The binder covers a mostly helical patch on CutA, a divalent-cation tolerance protein from an unclassified Candidatus Micrarchaeota archaeon. Two helices and their neighboring loops present alanines and leucines among lysines and arginines. The binder is an 89-residue minibinder, and all mutations are made in it. Every structure and outcome here is computed, so the effects are plausible but have not been measured.

Target sequence: MILLYVPCSSEKEALKIASAALNARLAACANYWNGKSAFNWKNKQVNTKECFLLLKTTPRKRLALERLIKQMHSYELPAIIGIKPYAVNKEFAFWANKQLK

Starting binder: GSEEEKRRGYKLGHEPTDEEVIEMLRKVFQIVADEAKAEGLTKEVIQEAYEQMKAITEAFYENKWISKNVYDRLMKIALERKESLEKLL

In silico complex, binder last:
Amino acid sequence: MILLYVPCSSEKEALKIASAALNARLAACANYWNGKSAFNWKNKQVNTKECFLLLKTTPRKRLALERLIKQMHSYELPAIIGIKPYAVNKEFAFWANKQLK
Amino acid sequence: GSEEEKRRGYKLGHEPTDEEVIEMLRKVFQIVADEAKAEGLTKEVIQEAYEQMKAITEAFYENKWISKNVYDRLMKIALERKESLEKLL
């Protein structure tokens, strides 16, 4: 199992990407939540609202899913961050793999 | 807004044309085909890649993001990709 962490500009964008990934069987599960991001720009901290998307996928499907996300994302340079879990409970991993067949 | 566009570099704010959507998904199909090659081509691996390309197309059509015309064109591209992989067996 691989997780993809994808900050999105809005909940609408996160849901659009999640729906494409789930319906295409490129991801087994999606979590999304609204929050805030902060960064420095020209010596000032800028704060903005985003919707953070977490997708559960497989090593085999990761690259196609990343490309789909990049193409659908409104940002020119989206963050698409892969996370490898050191462990996943067996029953959940089995269910997730069945969704991706 | 404008500040987010400057900070993040937003893409152009127009709806993609049919040709832009087709090219976008053609690139996704190429990755699916490349992953099939990396796994080792068999009839089963090729069929799985083809089903994946169809699932992507179906997902976009069911969400009404593409027209029937674009759907038909993408299904033809997916079949051509399958046939190209089969020639490598």

## Candidate 1: F60I

Problem: The binder's Phe60, in helix 3, rests on the target's Leu68 and Met72. What does F60I do?

Solution: The ranking hardly moves, and the starting design stays. Isoleucine only grazes the target's Ala20 and Leu68. Other contacts come and go, perhaps offsetting the missing ring.

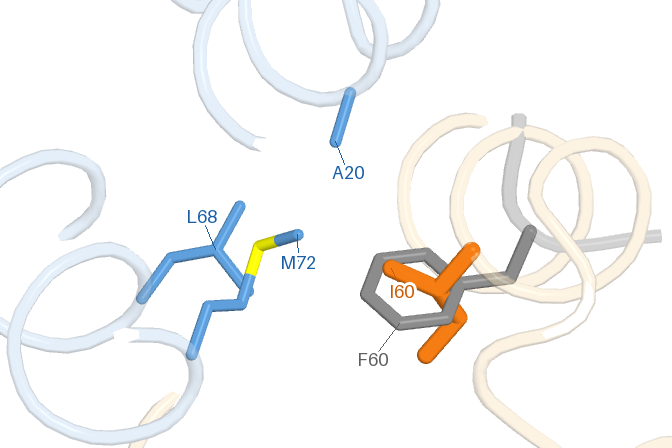
F60I near the target's Ala20, Leu68 and Met72, with the old side chain gray, the new one orange and target residues blue. Only one of the repeated predictions is pictured each time, with dashes for its possible hydrogen bonds; some don't hold up in repeat predictions, and the text doesn't count them.

## Candidate 2: R7L and A59V

Problem: Arg7 in binder helix 1 has no steady partner, while Ala59 in helix 3 lies against the target's Asn23 and Ala24. How do R7L and A59V fare together?

Solution: The pair comes out behind in the prediction and is dropped. Leu7 reaches the target's Phe39, Trp41 and Val46, and Val59 adds Ala20. However, the binder's Phe60 leaves Met72, and its Asn63 loses a hydrogen bond to Ser19. Valine may push helix 3 away, though neither mutation is tested alone.

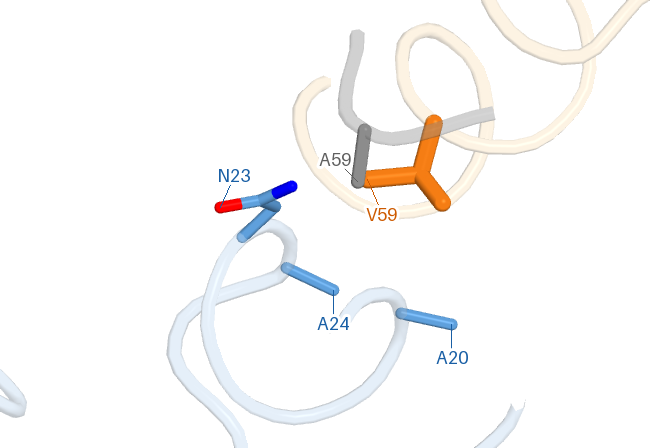
A59V beside the target's Ala20, Asn23 and Ala24.

## Candidate 3: R7Q and K27R

Problem: Binder Arg7 lacks a steady contact, and Lys27 in helix 2 leans on the target's like-charged Arg67. What follows from R7Q with K27R?

Solution: The calculation has no real preference, so neither is kept. Gln7 makes a backbone hydrogen bond with the target's Trp41 and touches Val46. Arg27 still places positive charge beside Arg67, leaving any repulsion unrelieved.

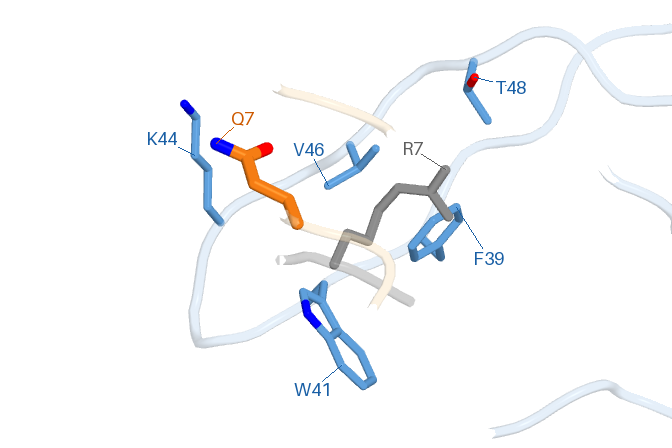
R7Q with the target's Phe39, Trp41 and Val46.

## Candidate 4: E48D

Problem: Glu48 in binder helix 3 forms a salt bridge with the target's Arg60. What happens when E48D shortens it?

Solution: This candidate ranks far lower and is discarded. The model cannot place the binder with confidence, so there are no new contacts to interpret. Aspartate has less reach, but whether that matters here is unclear.

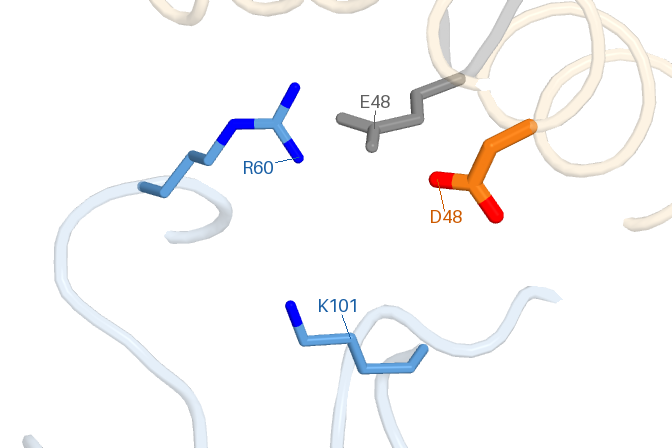
E48D with the target's Arg60 and Lys101.

## Candidate 5: I31V

Problem: Ile31 in binder helix 2 sits against the target's Leu63, Ala64 and Arg67. What is the effect of trimming it with I31V?

Solution: The modelled interface improves greatly, making this the best design so far. Valine keeps the same partners, and the binder's Lys27 now meets the target's Gln71. A smaller hydrophobic side chain may let the helices settle together, although the contacts barely account for so large a gain.

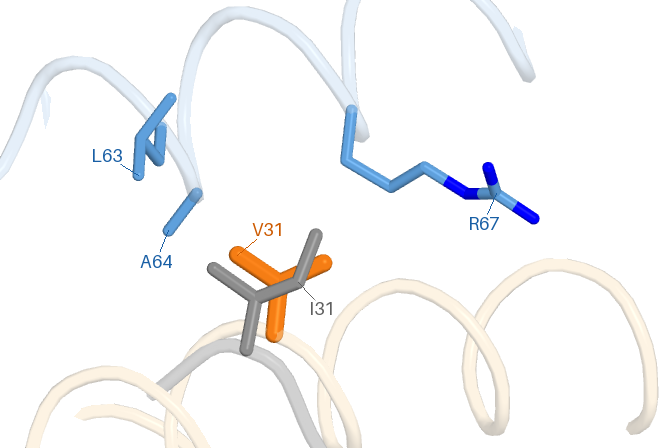
I31V against the target's Leu63, Ala64 and Arg67.

## Candidate 6: R81F

Problem: Arg81 in binder helix 4 makes no lasting contact with the target. Does R81F change anything?

Solution: The prediction is essentially level, and the mutation is left out. Phenylalanine finds no partner either, presumably because this position lies outside the interface.

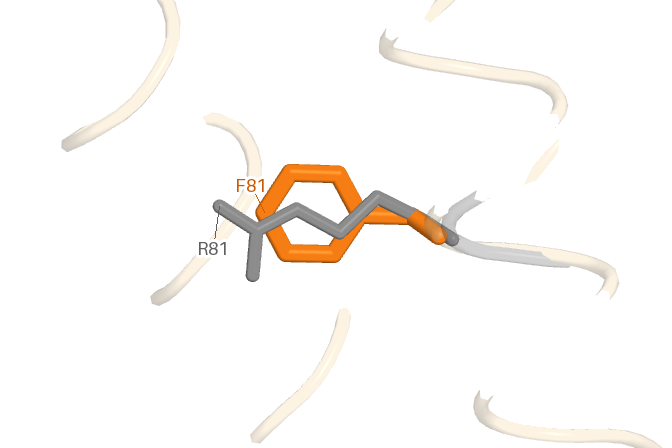
R81F, with no target residue close enough to draw.

## Candidate 7: E5F and K11V

Problem: Glu5 in binder helix 1 brushes the target's Trp41. Lys11, in the following loop, hydrogen-bonds to the backbone of the target's Lys70, His73 and Ser74, and lies along Tyr75 and Glu76. How does the design respond to E5F and K11V?

Solution: The calculation disfavors the pair, and it is set aside. Phe5 gains packing on the target's Phe39 and Trp41, but Val11 touches only Glu76. The lost hydrogen bonds are the likelier cost, since valine's side chain cannot donate any, but the two effects are not separated.

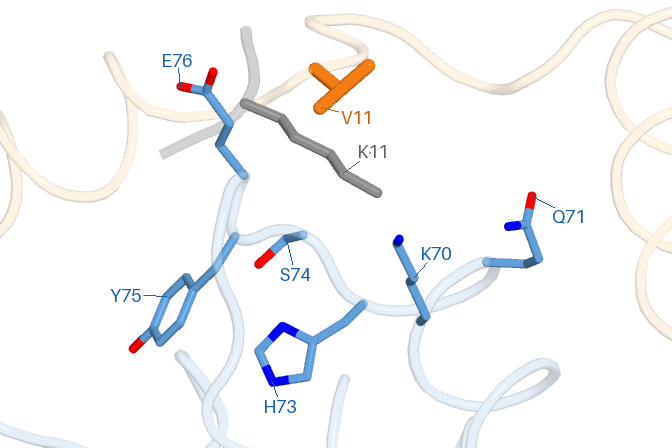
K11V beside the target's Lys70, His73, Ser74, Tyr75 and Glu76.

## Candidate 8: E48D alongside Val31

Problem: In the best design so far, which carries Val31, Glu48 still pairs with the target's Arg60. What does E48D do in this setting?

Solution: It ranks about the same and is not adopted. Aspartate maintains the salt bridge, so short reach alone cannot explain its earlier result. Perhaps Val31 steadies the pose enough to accommodate it.

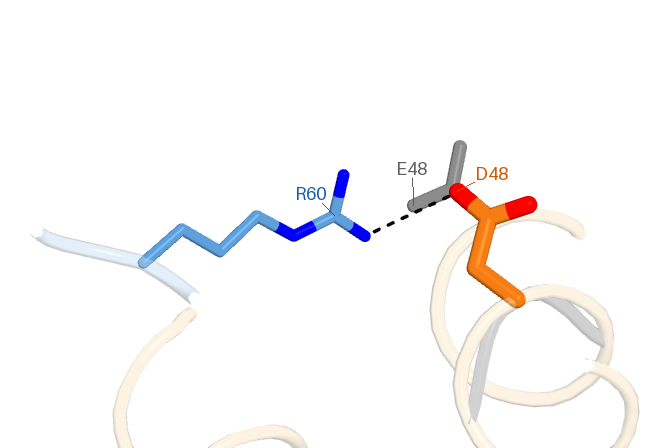
E48D next to the target's Arg60.

## Candidate 9: K27Y and V28L

Problem: In binder helix 2, Lys27 touches the target's Gln71, and Val28 nestles against Arg67 and Leu68. What comes of enlarging both with K27Y and V28L?

Solution: The modelled interface deteriorates sharply, and both are rejected. Tyr27 lies on the target's Arg67 instead of Gln71, while Leu28 adds Ala64. Extra bulk may spoil the fit between the helices, though either mutation could be responsible.

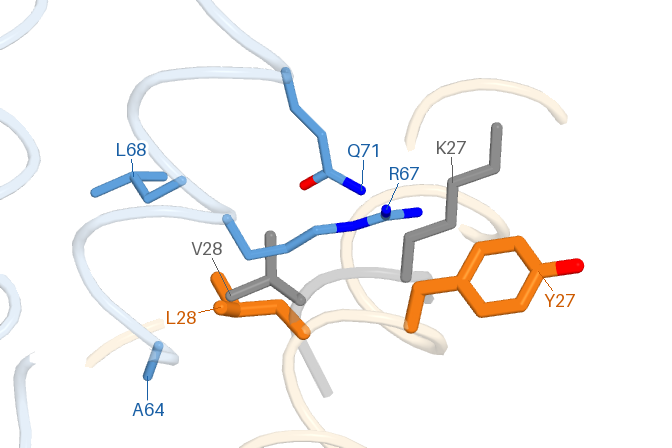
K27Y and V28L facing the target's Ala64, Arg67, Leu68 and Gln71.

## Candidate 10: Q52I

Problem: Gln52 in binder helix 3 hydrogen-bonds to the target's Lys61 and Ala24 backbone, and contacts Leu26. Where does Q52I leave the design?

Solution: It comes out far behind in the prediction, so glutamine stays. Isoleucine makes neither hydrogen bond and scarcely reaches the target's Leu26 and Lys61. The exposed backbone at this helix end probably suits a long polar side chain.

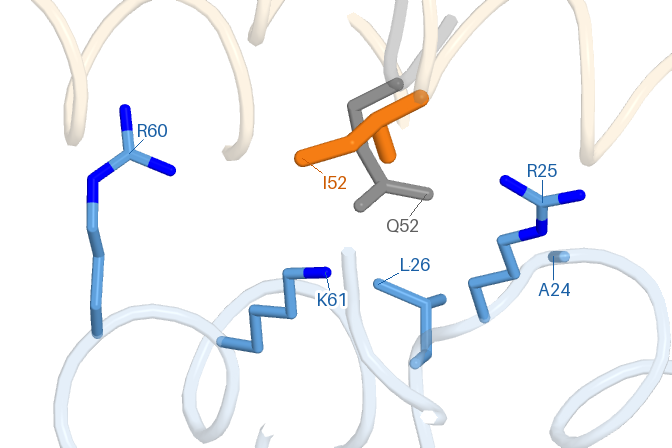
Q52I near the target's Ala24, Leu26 and Lys61.

## Candidate 11: K11R

Problem: The binder's Lys11 bonds to the backbone of the target's Lys70, His73 and Ser74. How does arginine compare in K11R?

Solution: The two rank about equally, and lysine remains. Arg11 keeps the bonds to the target's His73 and Ser74 and exchanges Lys70 for Gln71. Either long, positive side chain seems able to serve the carbonyls at the end of this helix.

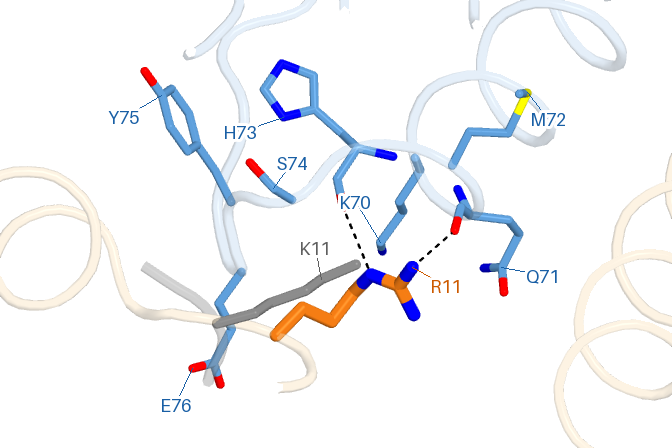
K11R with the target's Lys70, Gln71, His73 and Ser74.

## Candidate 12: K27Q and Q52R

Problem: Binder Lys27 rests on the target's Gln71, while Gln52 bonds to Ala24 and Lys61. What do K27Q and Q52R do together?

Solution: The pair ranks higher and becomes the best design so far, in a shifted pose. Gln27 stays on the target's Gln71. Arg52 bonds to the Asn23 backbone and lies along Ala24 and Arg25, despite sharing the latter's charge. The binder's Met24 and Val28 now reach the target's Met72. This repacking may explain the gain, but this candidate cannot apportion credit.

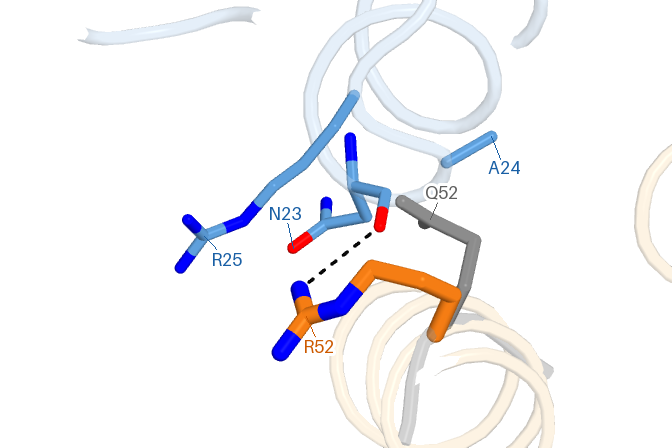
Q52R near the target's Asn23, Ala24 and Arg25, with the old binder laid onto the new pose.

## Candidate 13: R7S and E35Q

Problem: Binder Arg7 now skims the target's Trp41, and Glu35 in helix 2 contacts Ala64. What is the result of R7S with E35Q?

Solution: The prediction barely changes, and neither goes forward. Ser7 grazes the target's Phe39, and Gln35 lightly touches Arg60, Lys61 and Ala64. The binder's Arg52 loses its bond to Asn23, and Glu48 loses the salt bridge it now makes with Arg25. Both links appear dispensable.

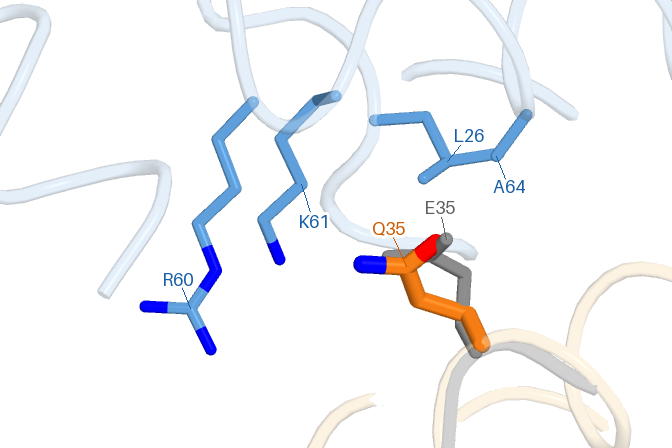
E35Q near the target's Arg60, Lys61 and Ala64.

## Candidate 14: Q27K

Problem: The binder's Gln27 sits on the target's Gln71. What happens when Q27K restores lysine while Arg52 remains?

Solution: The ranking holds steady, and Gln27 is retained. Lysine touches the same target residue, which points to Q52R as the source of the earlier gain. Arg52 again loses its bond to the target's Asn23, so that bond alone is unlikely to explain its advantage.

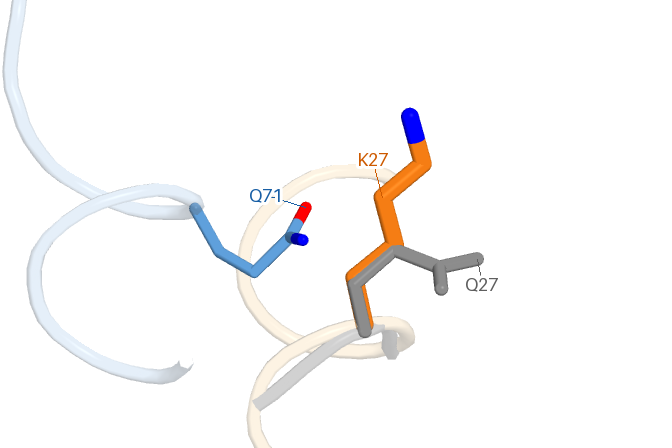
Q27K beside the target's Gln71.

## Candidate 15: R7S and F60I

Problem: Binder Arg7 is at the fringe of the target's Trp41, and Phe60 now lies on Lys16 and Met72. How do R7S and F60I combine?

Solution: The calculation strongly disfavors them, and both are dropped. Ser7 meets the target's Phe39, Trp41 and Val46, but Ile60 has no steady partner. Since R7S was tolerated alongside E35Q, suspicion falls on F60I. The shifted pose may depend on a ring that the starting design could spare.

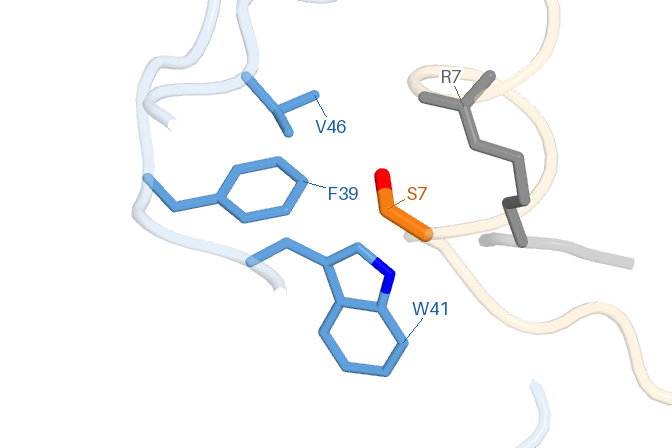
R7S with the target's Phe39, Trp41 and Val46.

## Candidate 16: R52F

Problem: The binder's Arg52 bonds to the target's Asn23 backbone and runs along Ala24 and the positive Arg25. What does the uncharged ring of R52F do here?

Solution: This candidate ranks much lower and is not kept. No reliable pose emerges, so its contacts are unknown. As with isoleucine, a nonpolar side chain may be a poor match for this polar edge.

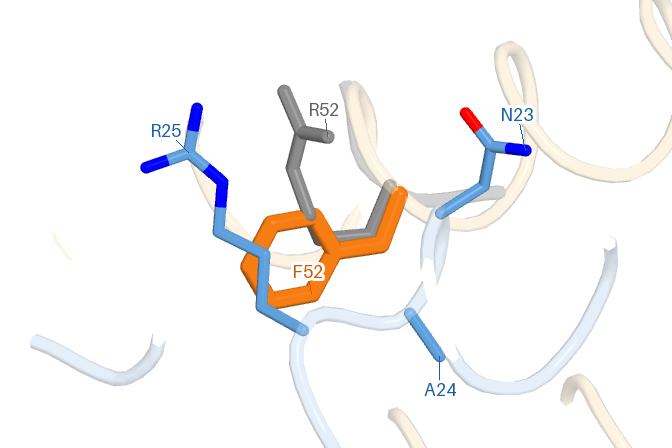
R52F near the target's Asn23, Ala24 and Arg25, with the variant laid onto the earlier design's pose.

## Candidate 17: W65H

Problem: Trp65, in the binder loop after helix 3, spreads over the target's Leu15, Lys16 and Ser19. How does the smaller ring of W65H compare?

Solution: The modelled interface deteriorates badly, and tryptophan stays. Histidine reaches only the target's Lys16. It probably lacks the broad nonpolar face needed to cover this stretch of helix.

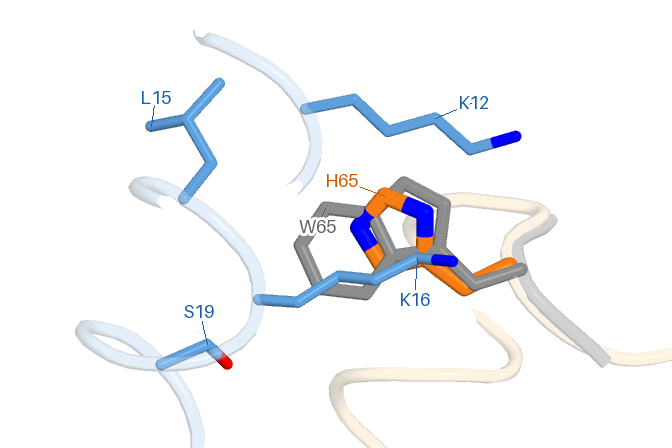
W65H with the target's Lys12, Leu15, Lys16 and Ser19.

## What the target wants

The best design overall is candidate 12, which carries K27Q, I31V and Q52R. It ranks far above the start, and its interface is predicted with confidence.

Final binder: GSEEEKRRGYKLGHEPTDEEVIEMLRQVFQVVADEAKAEGLTKEVIQEAYERMKAITEAFYENKWISKNVYDRLMKIALERKESLEKLL

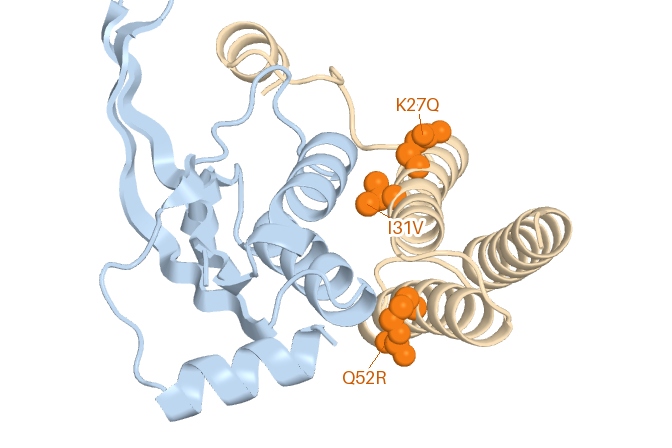
The final complex, with the target pale blue, the binder pale orange and the side chains that differ from the start as orange spheres.

Against the target's Ala64 and Arg67, the predictions favor a compact hydrophobic residue at binder position 31, valine over isoleucine. Nearby, Met24 and Val28 cover the target's Met72, and position 27 accepts lysine or glutamine. Enlarging positions 27 and 28 together is disfavored.

At position 52, beside the target's Asn23 to Arg25, the predictions favor a long polar side chain, preferably arginine, and penalize isoleucine and phenylalanine. Large aromatics suit the target's Lys16 region: Trp65 and, probably, Phe60 in the final pose. Position 11 takes lysine or arginine, whose hydrogen bonds, together with backbone pairing from positions 9 and 11, appear to anchor the loop to the target's His73 through Glu76.

Extra contacts with the target's Phe39 and Trp41 bring no evident predicted benefit in the combinations tried. Finally, avoid assuming that a result transfers between designs, since the same mutation can be costly in one background and neutral in another.